The target is a helix-turn-helix domain-containing protein from Chroococcales.

Target sequence: MPKSLTTSEPNILRPEDFDPPLKRKEPSLPGYWTLKEIATELNISFRRVGYDITGYPQKNIEPSLKAFKVGPIFLVSDENALEYIKRYRERKKS

Starting antibody Fv, numbered sequentially along each chain: VH: EVQLQQSGPELVKPGASVKMSCKASGYTFTDKFMHWVKQKPGQGLEWIGYIFPKTGDTKYNEKFKGKATLTSDKSSSTAYMELSSLTSEDSAVYYCARGIPMDYWGQGTLVTVSA VL: DIVMTQSPATLSVTPGDRVSLSCRASQSVDKYLHWYRQKSHESPRLLIKYAKELMSGIPSRFSGSGSGSDFTLSINSVEPEDVGVYYCQNDATQVPTFGSGTKLEIK

A model of the two together, with the target as the first chain:
């Protein structure tokens, strides 16, 4: 059902807004990103992404990525994952 | 709004101990380091140590090992520092400061050690 | 520990002057260098993080530059409210250290 009327569109990142384009074609769970999916986009270990969720005081890393834990798995909402990928790419360029 | 509210001034005798508090509000207490910093009157800033409330991990400046003890209470979002065996060299303002870098600071706790 | 050396110790200026405060580290701290200002009878306030990133609410006349071991805080047109002591601080290791400070005064 088309929903084009009166929808407020805040500053929400979409996959197509990225340059270079995102590698993920199909989500493992719609609406969410896994740590492995995020790690693949950034060419880093999933453990490094995990430190941004939990913190790692020995490396002076504070938590900066909100996630939901389901059993042993972390899931990151689309909004939070895309913002994190954008922020990480920008940090790496500088 | 992030706030760090420190306990009030302390007037204490040499040899005693003092425990001061730093109550955090406006953010998730367990997500940020809490640092403690000493400043003697008219002097610079000296880092004492940190605690990471989520894990309880601490790190101390070697000069303050045995002098300062850092703890926290997650349920009250409060960090504590205890100073032991007080001498006149411990007379100073003590700040708590949040995070890396230290983006929010408490108002300071004045400790005066006097016979 | 990393020693942070600040110069000058005191800087007396006239409003409108451009000033530069120096901070040097005894070894490379990469970009992990931060600047604070402490006004009389107040807590320190973070002005610049990671050498160059101006904190929200800090006037644009403030800027930071440098990397590695040699850093500068600049004020392109000093105002009377800028008086205070400026500290640099590194956290390139788990042991943060502060410089001895530069006192900025208005003539």
């Amino acid at each position: 059902m088309p929903k084009s009327l009166t929808t407020s569109e805040p500053n929400i990142l979409r996959p197509e807004d990225f340059d270079p384009p995102l590698k993920r074609k199909e989500p493992s769970l719609p609406g969410y990103w896994t740590l492995k999916e995020i790690a693949t986009e950034l060419n880093i270990s999933f453990r490094r992404v995990g430190y941004d969720i939990t913190g790692y005081p020995q490396k002076n890393i504070e938590p900066s990525l909100k996630a939901f834990k389901v059993g042993p798995i972390f899931l990151v909402s689309d909004e939070n994952a895309l913002e994190y990928i954008k922020r990480y790419r920008e940090r790496k360029k500088s | 709004e992030v706030q760090l509210q420190q306990s009030g001034p302390e007037l204490v005798k040499p040899g005693a101990s003092v425990k001061m508090s730093c109550k955090a509000s406006g953010y998730t207490f367990t997500d940020k380091f809490m640092h403690w910093v000493k400043q003697k009157p008219g002097q610079g800033l000296e880092w004492i140590g940190y605690i990471f409330p989520k894990t309880g991990d601490t790190k101390y400046n070697e000069k303050f090992k045995g002098k300062a003890t850092l703890t926290s209470d997650k349920s009250s979002s409060t960090a504590y520092m205890e100073l032991s065996s007080l001498t006149s060299e411990d007379s100073a303002v003590y700040y708590c400061a949040r995070g890396i870098p230290m983006d929010y600071w408490g108002q300071g706790t004045l400790v005066t050690v006097s016979a | 520990d990393i020693v942070m050396t600040q110069s000058p110790a005191t800087l007396s200026v006239t409003p409108g002057d451009r000033v530069s405060l120096s901070c040097r580290a005894s070894q490379s701290v990469d970009k992990y260098l931060h600047w604070y200002r402490q006004k009389s009878h107040e807590s320190p306030r973070l002005l610049i993080k990671y050498a160059k990133e101006l904190m929200s609410g800090i006037p644009s006349r403030f800027s930071g530059s440098g990397s590695g071991s040699d850093f500068t805080l600049s004020i392109n047109s000093v105002e009377p409210e800028d008086v205070g002591v400026y500290y640099c601080q590194n956290d390139a290791t788990q042991v943060p250290t502060f410089g001895s400070g530069t006192k900025l005064e208005i003539k």

Every structure and binding outcome described here comes from computation, not from experiment.

## Design 1: heavy-chain 52

Heavy-chain p.Phe52Arg is predicted to be severely damaging. In the starting parent, this CDR-H2 phenylalanine rests against target Pro57 and Pro63; with arginine, the complex cannot be modelled reliably. Aromatic faces pair well with proline rings, and a flexible, charged side chain is probably a poor substitute.

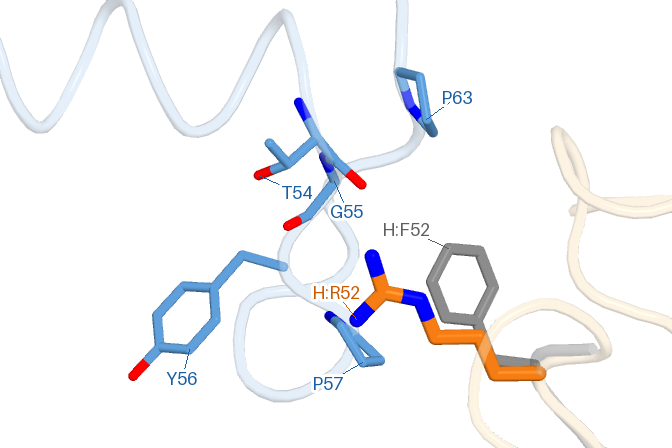
Heavy-chain p.Phe52Arg is overlaid on the parent's pose near target Pro57 and Pro63, with the old side chain gray, the new one orange and target residues blue. Throughout, dashed lines are the polar contacts of just the one model drawn; the text counts only contacts that most of the models share.

## Design 2: heavy-chain 52

With heavy-chain p.Phe52Lys, predicted affinity is much lower. The ring that meets target Pro57 and Pro63 is removed, and no dependable binding mode emerges. Like arginine, lysine brings a positive charge to a spot that appears to favor a nonpolar face.

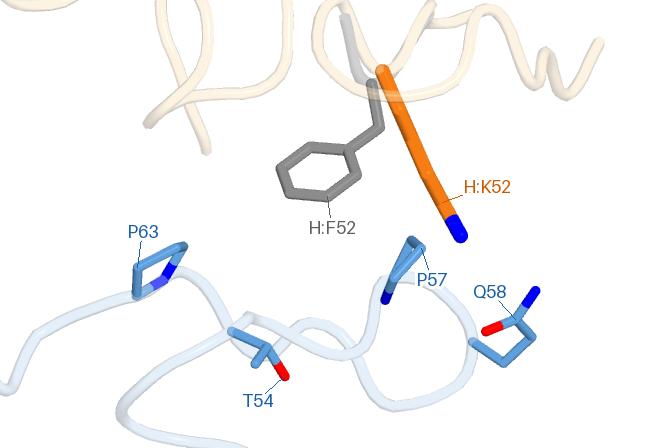
Heavy-chain p.Phe52Lys is overlaid on the parent's pose beside target Thr54, Pro57, Gln58 and Pro63.

## Design 3: CDR-H2 and CDR-L3

Heavy-chain p.Thr55Ile with light-chain p.Asp91Ser is predicted to be very harmful. The original residues only graze target Pro57 and Asn60, respectively, yet the variant cannot be placed with confidence. Such marginal contacts do not explain the loss, and neither change can be blamed alone.

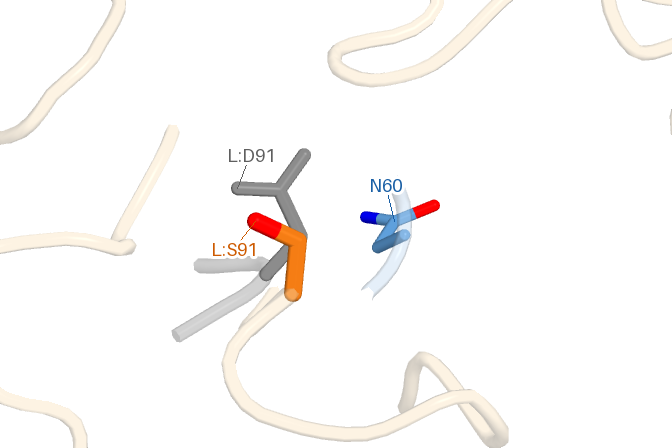
Light-chain p.Asp91Ser is shown with target Asn60.

## Design 4: light-chain 32

Light-chain p.Tyr32Ser is expected to enhance affinity, and this design becomes the parent. Neither side chain touches the target consistently, so local contacts offer no explanation. Elsewhere, heavy-chain Ile100 gains packing against target Glu62, perhaps because removing a bulky ring lets the interface settle differently.

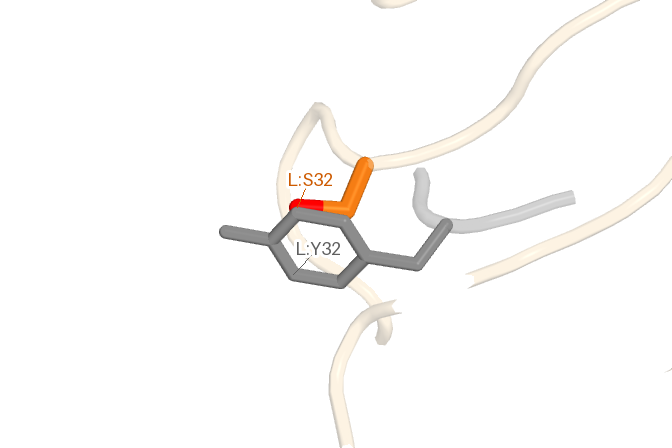
Light-chain p.Tyr32Ser is shown with no target residue close enough to draw.

## Design 5: light-chain 50

Light-chain p.Tyr50Trp is predicted to be neutral and is not kept. Tyrosine lies against target Arg91, whereas tryptophan only brushes it. The larger ring brings no evident benefit, and close packing here may contribute little.

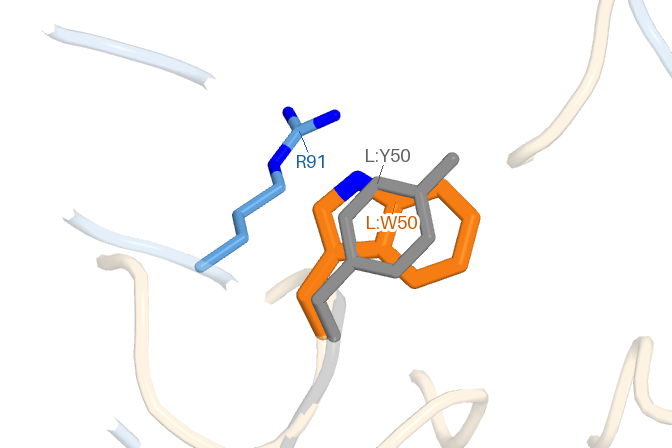
Light-chain p.Tyr50Trp appears beside target Arg91.

## Design 6: CDR-H2 and CDR-L3

Heavy-chain p.Tyr50Phe with light-chain p.Pro96Leu is predicted to be highly advantageous, and both changes carry forward. Heavy-chain residue 50 loses its hydroxyl and trades a hydrogen bond to the backbone of target Pro57 for packing against that proline. Light-chain Leu96 just reaches target Asn60, where proline had no lasting contact.

The surrounding heavy-chain contacts also shift. Lys32 gains packing against target Glu62, Phe33 reaches target Ile61, and Lys59 bonds to the backbone of target Gln58. Meanwhile, Asp31 loses its packing against target Pro63, and Lys54 and Asp57 lose hydrogen bonds to target Thr54 and Gln58. A better nonpolar fit around this loop may underlie the gain, though the two changes cannot be separated.

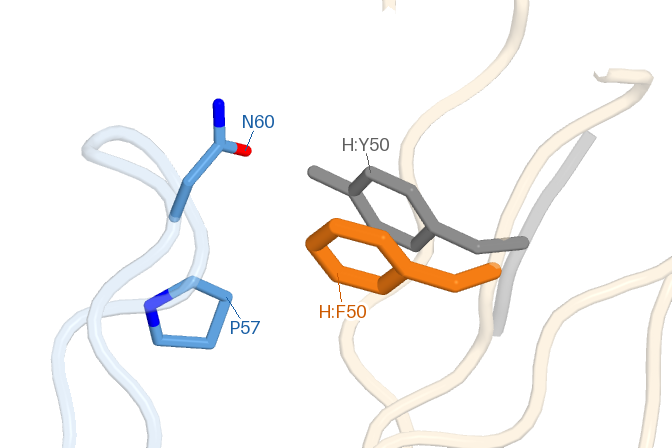
Heavy-chain p.Tyr50Phe is drawn with target Pro57 and Asn60.

## Design 7: heavy-chain 57

Heavy-chain p.Asp57Glu is predicted to be tolerated, with no gain, so the parent stays. Both acids sit against target Pro57, suggesting room for the extra methylene. Light-chain Gln94 loses its hydrogen bond to the backbone of target Gln58 at no apparent cost.

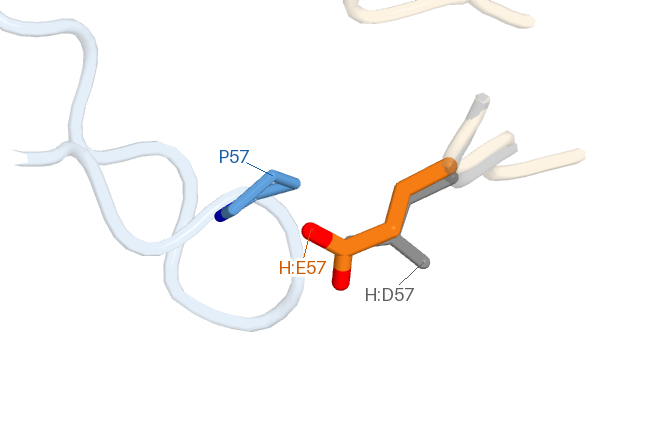
Heavy-chain p.Asp57Glu is shown next to target Pro57.

## Design 8: CDR-H2 and CDR-L2

Combining heavy-chain p.Phe50Met/p.Phe52Tyr/p.Lys59Ile with light-chain p.Tyr50Trp is expected to reduce affinity. All three new heavy-chain residues contact target Pro57. Heavy-chain Tyr52 also keeps target Pro63, reaches Gly55 and bonds to the Thr54 backbone. However, isoleucine cannot make the hydrogen bonds that heavy-chain Lys59 offered target Gln58 and Asn60. Light-chain Trp50 also leaves target Arg91, and heavy-chain Asp57 loses its packing against target Pro57. The missing polar bonds are a plausible cause, but no change is isolated.

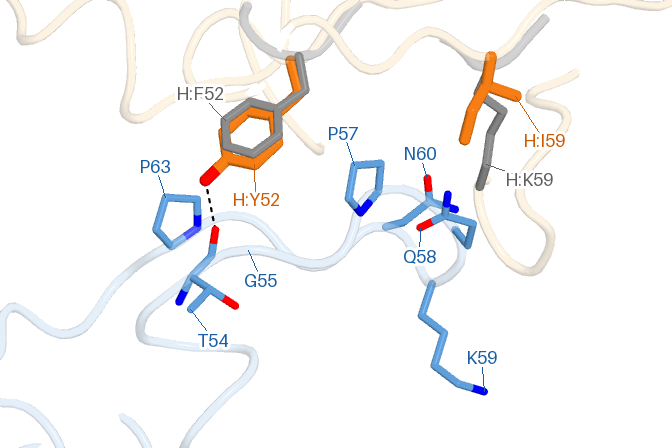
Heavy-chain p.Phe52Tyr/p.Lys59Ile is shown with target residues including Thr54, Pro57, Gln58, Asn60 and Pro63.

## Design 9: loops of both chains

For heavy-chain p.Phe50Tyr/p.Ile100Val with light-chain p.Tyr50Lys/p.Asp91Thr, predicted affinity is far lower. Heavy-chain Tyr50 hardly meets target Pro57. The shorter heavy-chain Val100 keeps target Asn60 but loses both packing and a backbone hydrogen bond with target Glu62. Light-chain Lys50 replaces ring packing with a positive charge beside target Arg91, while light-chain Thr91 preserves the backbone bond to target Asn60. A looser hold on the loop and charge repulsion could both contribute.

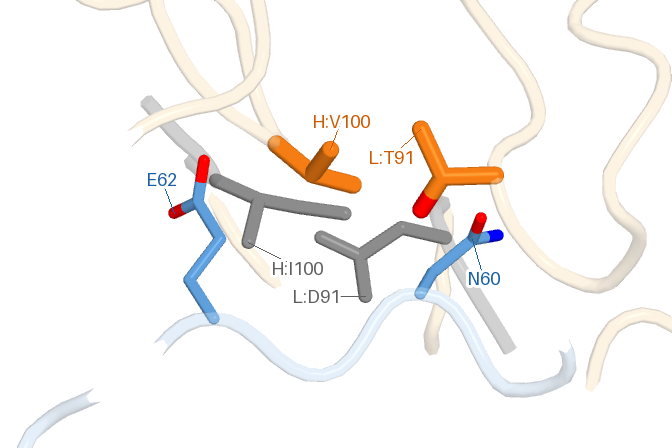
Heavy-chain p.Ile100Val and light-chain p.Asp91Thr appear with target Asn60 and Glu62.

## Design 10: light-chain 31

Light-chain p.Lys31Ser is predicted to be harmless but no improvement, leaving the parent in place. Serine keeps the hydrogen bond to the backbone of target Arg91, gives up packing there, and bonds to target Ser94 instead of Lys93. Light-chain Ser67 also gains a bond to target Ser94. The target's C-terminal end seems to accept alternative polar partners.

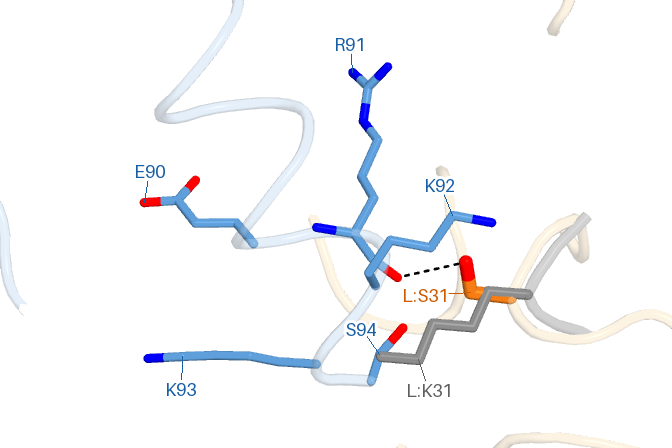
Light-chain p.Lys31Ser is drawn alongside target Glu90 through Ser94.

## Design 11: CDR-H1, CDR-L1 and CDR-L3

Heavy-chain p.Asp31Ser with light-chain p.Lys31Ser/p.Asp91Thr/p.Thr93Leu is predicted to be beneficial, and the whole set enters the parent. Heavy-chain residue 31 still only skims target Glu62 and Pro63. Light-chain Ser31 retains the bond to target Arg91 but not lysine's other contacts. Light-chain residues 91 and 93 still bond to target Asn60 through their backbones, which different side chains can support.

Elsewhere, the heavy-chain Thr58 backbone gains a bond to target Gln58 as light-chain Gln94 loses one, and light-chain Ser67 settles against target Ser94. The benefit may be indirect, since contacts at the changed positions do not account for it.

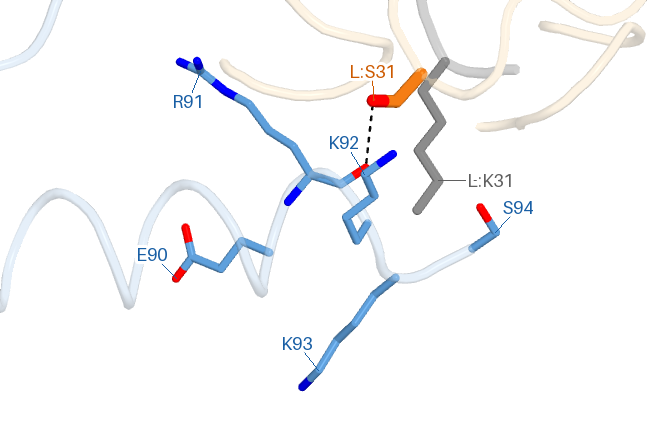
Light-chain p.Lys31Ser is shown near target Arg91, Lys93 and Ser94.

## Design 12: CDR-H1 and CDR-L2

Heavy-chain p.Phe33Ile with light-chain p.Tyr50Arg is predicted to be strongly deleterious. The phenylalanine spans target Pro57, Asn60, Ile61 and Glu62, whereas isoleucine retains only the packing and backbone bond with Glu62. Light-chain Arg50 still lies against target Arg91, but now two positive charges meet. Both effects are likely to be unfavorable.

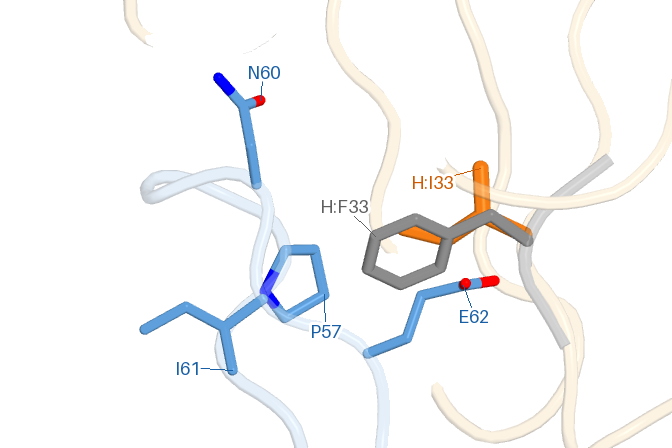
Heavy-chain p.Phe33Ile appears with target Pro57, Asn60, Ile61 and Glu62.

## Design 13: CDR-H1 and CDR-L3

Pairing heavy-chain p.Phe33Leu with light-chain p.Leu93Phe gives lower predicted affinity. Heavy-chain Leu33 holds target Glu62 but loses Pro57, Asn60 and Ile61, while light-chain Phe93 keeps the backbone bond to target Asn60. This points toward the heavy-chain change and suggests that hydrophobicity cannot replace a broad, flat ring.

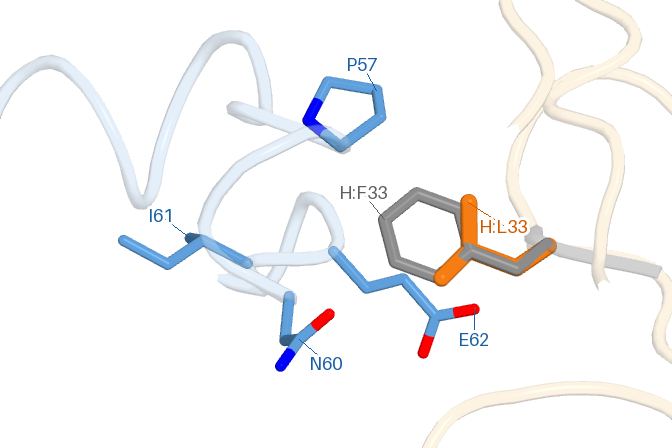
Heavy-chain p.Phe33Leu is drawn with target Pro57 and Asn60 through Glu62.

## Design 14: heavy-chain 33

On its own, heavy-chain p.Phe33Ile is predicted to be harmful. Its backbone bond to target Glu62 survives, but all the ring's packing disappears, and heavy-chain Ile100 stops packing against Glu62 too. The loss is smaller than in design 12, implying that light-chain Arg50 adds a penalty there.

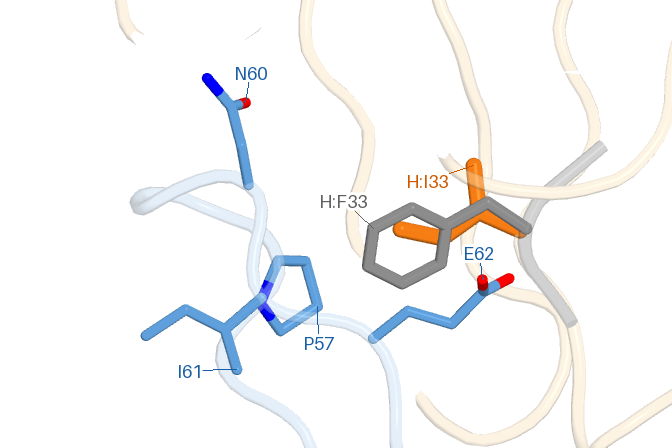
Heavy-chain p.Phe33Ile is shown beside target Pro57, Asn60, Ile61 and Glu62.

## Design 15: heavy-chain 31 and 50

Heavy-chain p.Ser31Glu/p.Phe50Tyr is expected to reduce affinity. Glutamate, like serine, makes only glancing contact with target Glu62 and Pro63. Tyrosine keeps the packing against target Pro57 and adds hydrogen bonds to its backbone and to target Asn60, so extra bonds do not guarantee a gain. Stripping water from the hydroxyl may cost more than those bonds return, or the new acid may repel target Glu62.

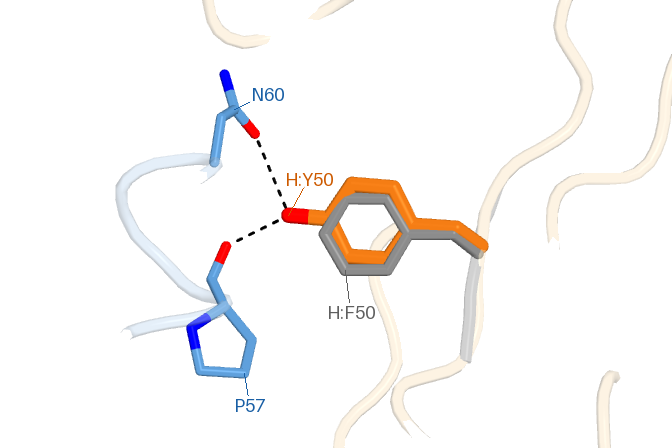
Heavy-chain p.Phe50Tyr appears next to target Pro57 and Asn60.

## Design 16: heavy-chain 31

With heavy-chain p.Ser31Thr, predicted affinity is essentially unchanged, and the parent is retained. Both residues sit at the fringe of target Glu62 and Pro63, where an added methyl group probably matters little. A new bond from light-chain Ser67 to the backbone of target Ser94 brings no clear benefit.

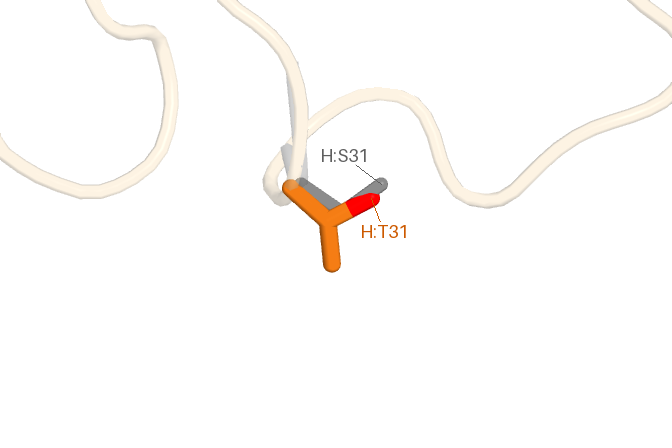
Heavy-chain p.Ser31Thr is shown with no target residue within drawing range.

## Design 17: heavy-chain 33

Heavy-chain p.Phe33Pro is predicted to be highly damaging. The parent's ring covers target Pro57 and Asn60 through Glu62, and its backbone bonds to Glu62; the variant has no reliable modelled placement. Proline lacks both the aromatic face and a backbone NH, and it may also distort CDR-H1, which could explain why it fares worse than isoleucine.

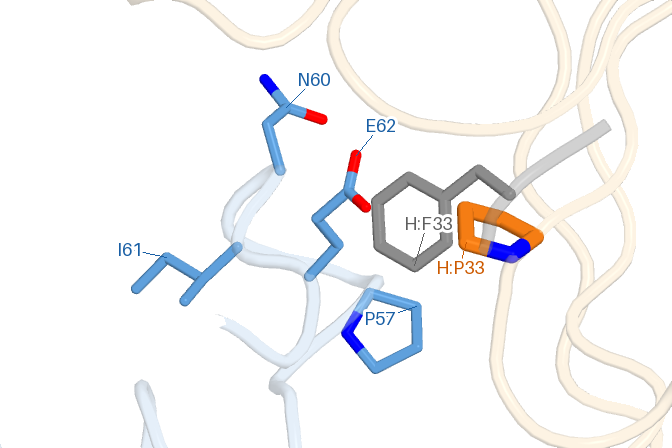
Heavy-chain p.Phe33Pro is drawn with target Pro57, Asn60, Ile61 and Glu62.

## Final design and target preferences

Design 11 is the best overall, with much higher predicted affinity than the start. It carries heavy-chain p.Asp31Ser/p.Tyr50Phe and light-chain p.Lys31Ser/p.Tyr32Ser/p.Asp91Thr/p.Thr93Leu/p.Pro96Leu.

Final sequence: VH: EVQLQQSGPELVKPGASVKMSCKASGYTFTSKFMHWVKQKPGQGLEWIGFIFPKTGDTKYNEKFKGKATLTSDKSSSTAYMELSSLTSEDSAVYYCARGIPMDYWGQGTLVTVSA VL: DIVMTQSPATLSVTPGDRVSLSCRASQSVDSSLHWYRQKSHESPRLLIKYAKELMSGIPSRFSGSGSGSDFTLSINSVEPEDVGVYYCQNTALQVLTFGSGTKLEIK

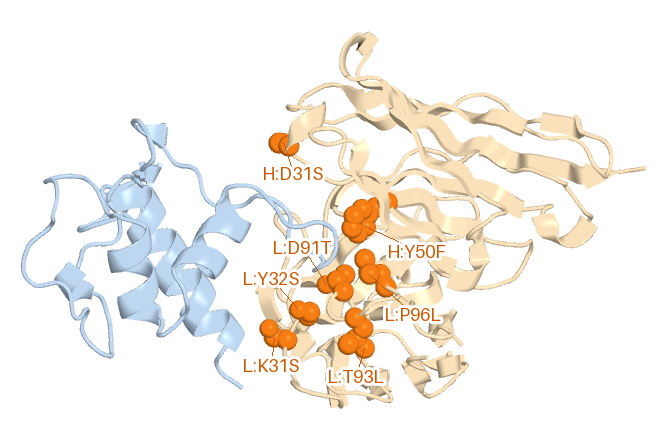
The final complex shows the target in pale blue and the binder in pale orange, with side chains that differ from the start as orange spheres.

The predictions favor aromatic packing around the target loop from Pro57 to Pro63, supplied by heavy-chain Phe33, Phe50 and Phe52. Single changes support the rings at 33 and 52, while the preference for phenylalanine at 50 rests on combined changes. Heavy-chain Ile100, against target Asn60 and Glu62, and heavy-chain Lys59, bonding to target Gln58 and Asn60, also appear worth keeping, though neither is tested alone.

Light-chain positions 91 and 93 hold target Asn60 through their backbones and accept some side-chain variety. Serine is favored over tyrosine at light-chain 32, and an uncharged aromatic suits light-chain 50 near target Arg91. Small polar residues are tolerated at position 31 of either chain.

The predictions disfavor aliphatic residues or proline at heavy-chain 33 and positive charge at heavy-chain 52. Less directly, they also argue against positive charge at light-chain 50 and against restoring the hydroxyl at heavy-chain 50.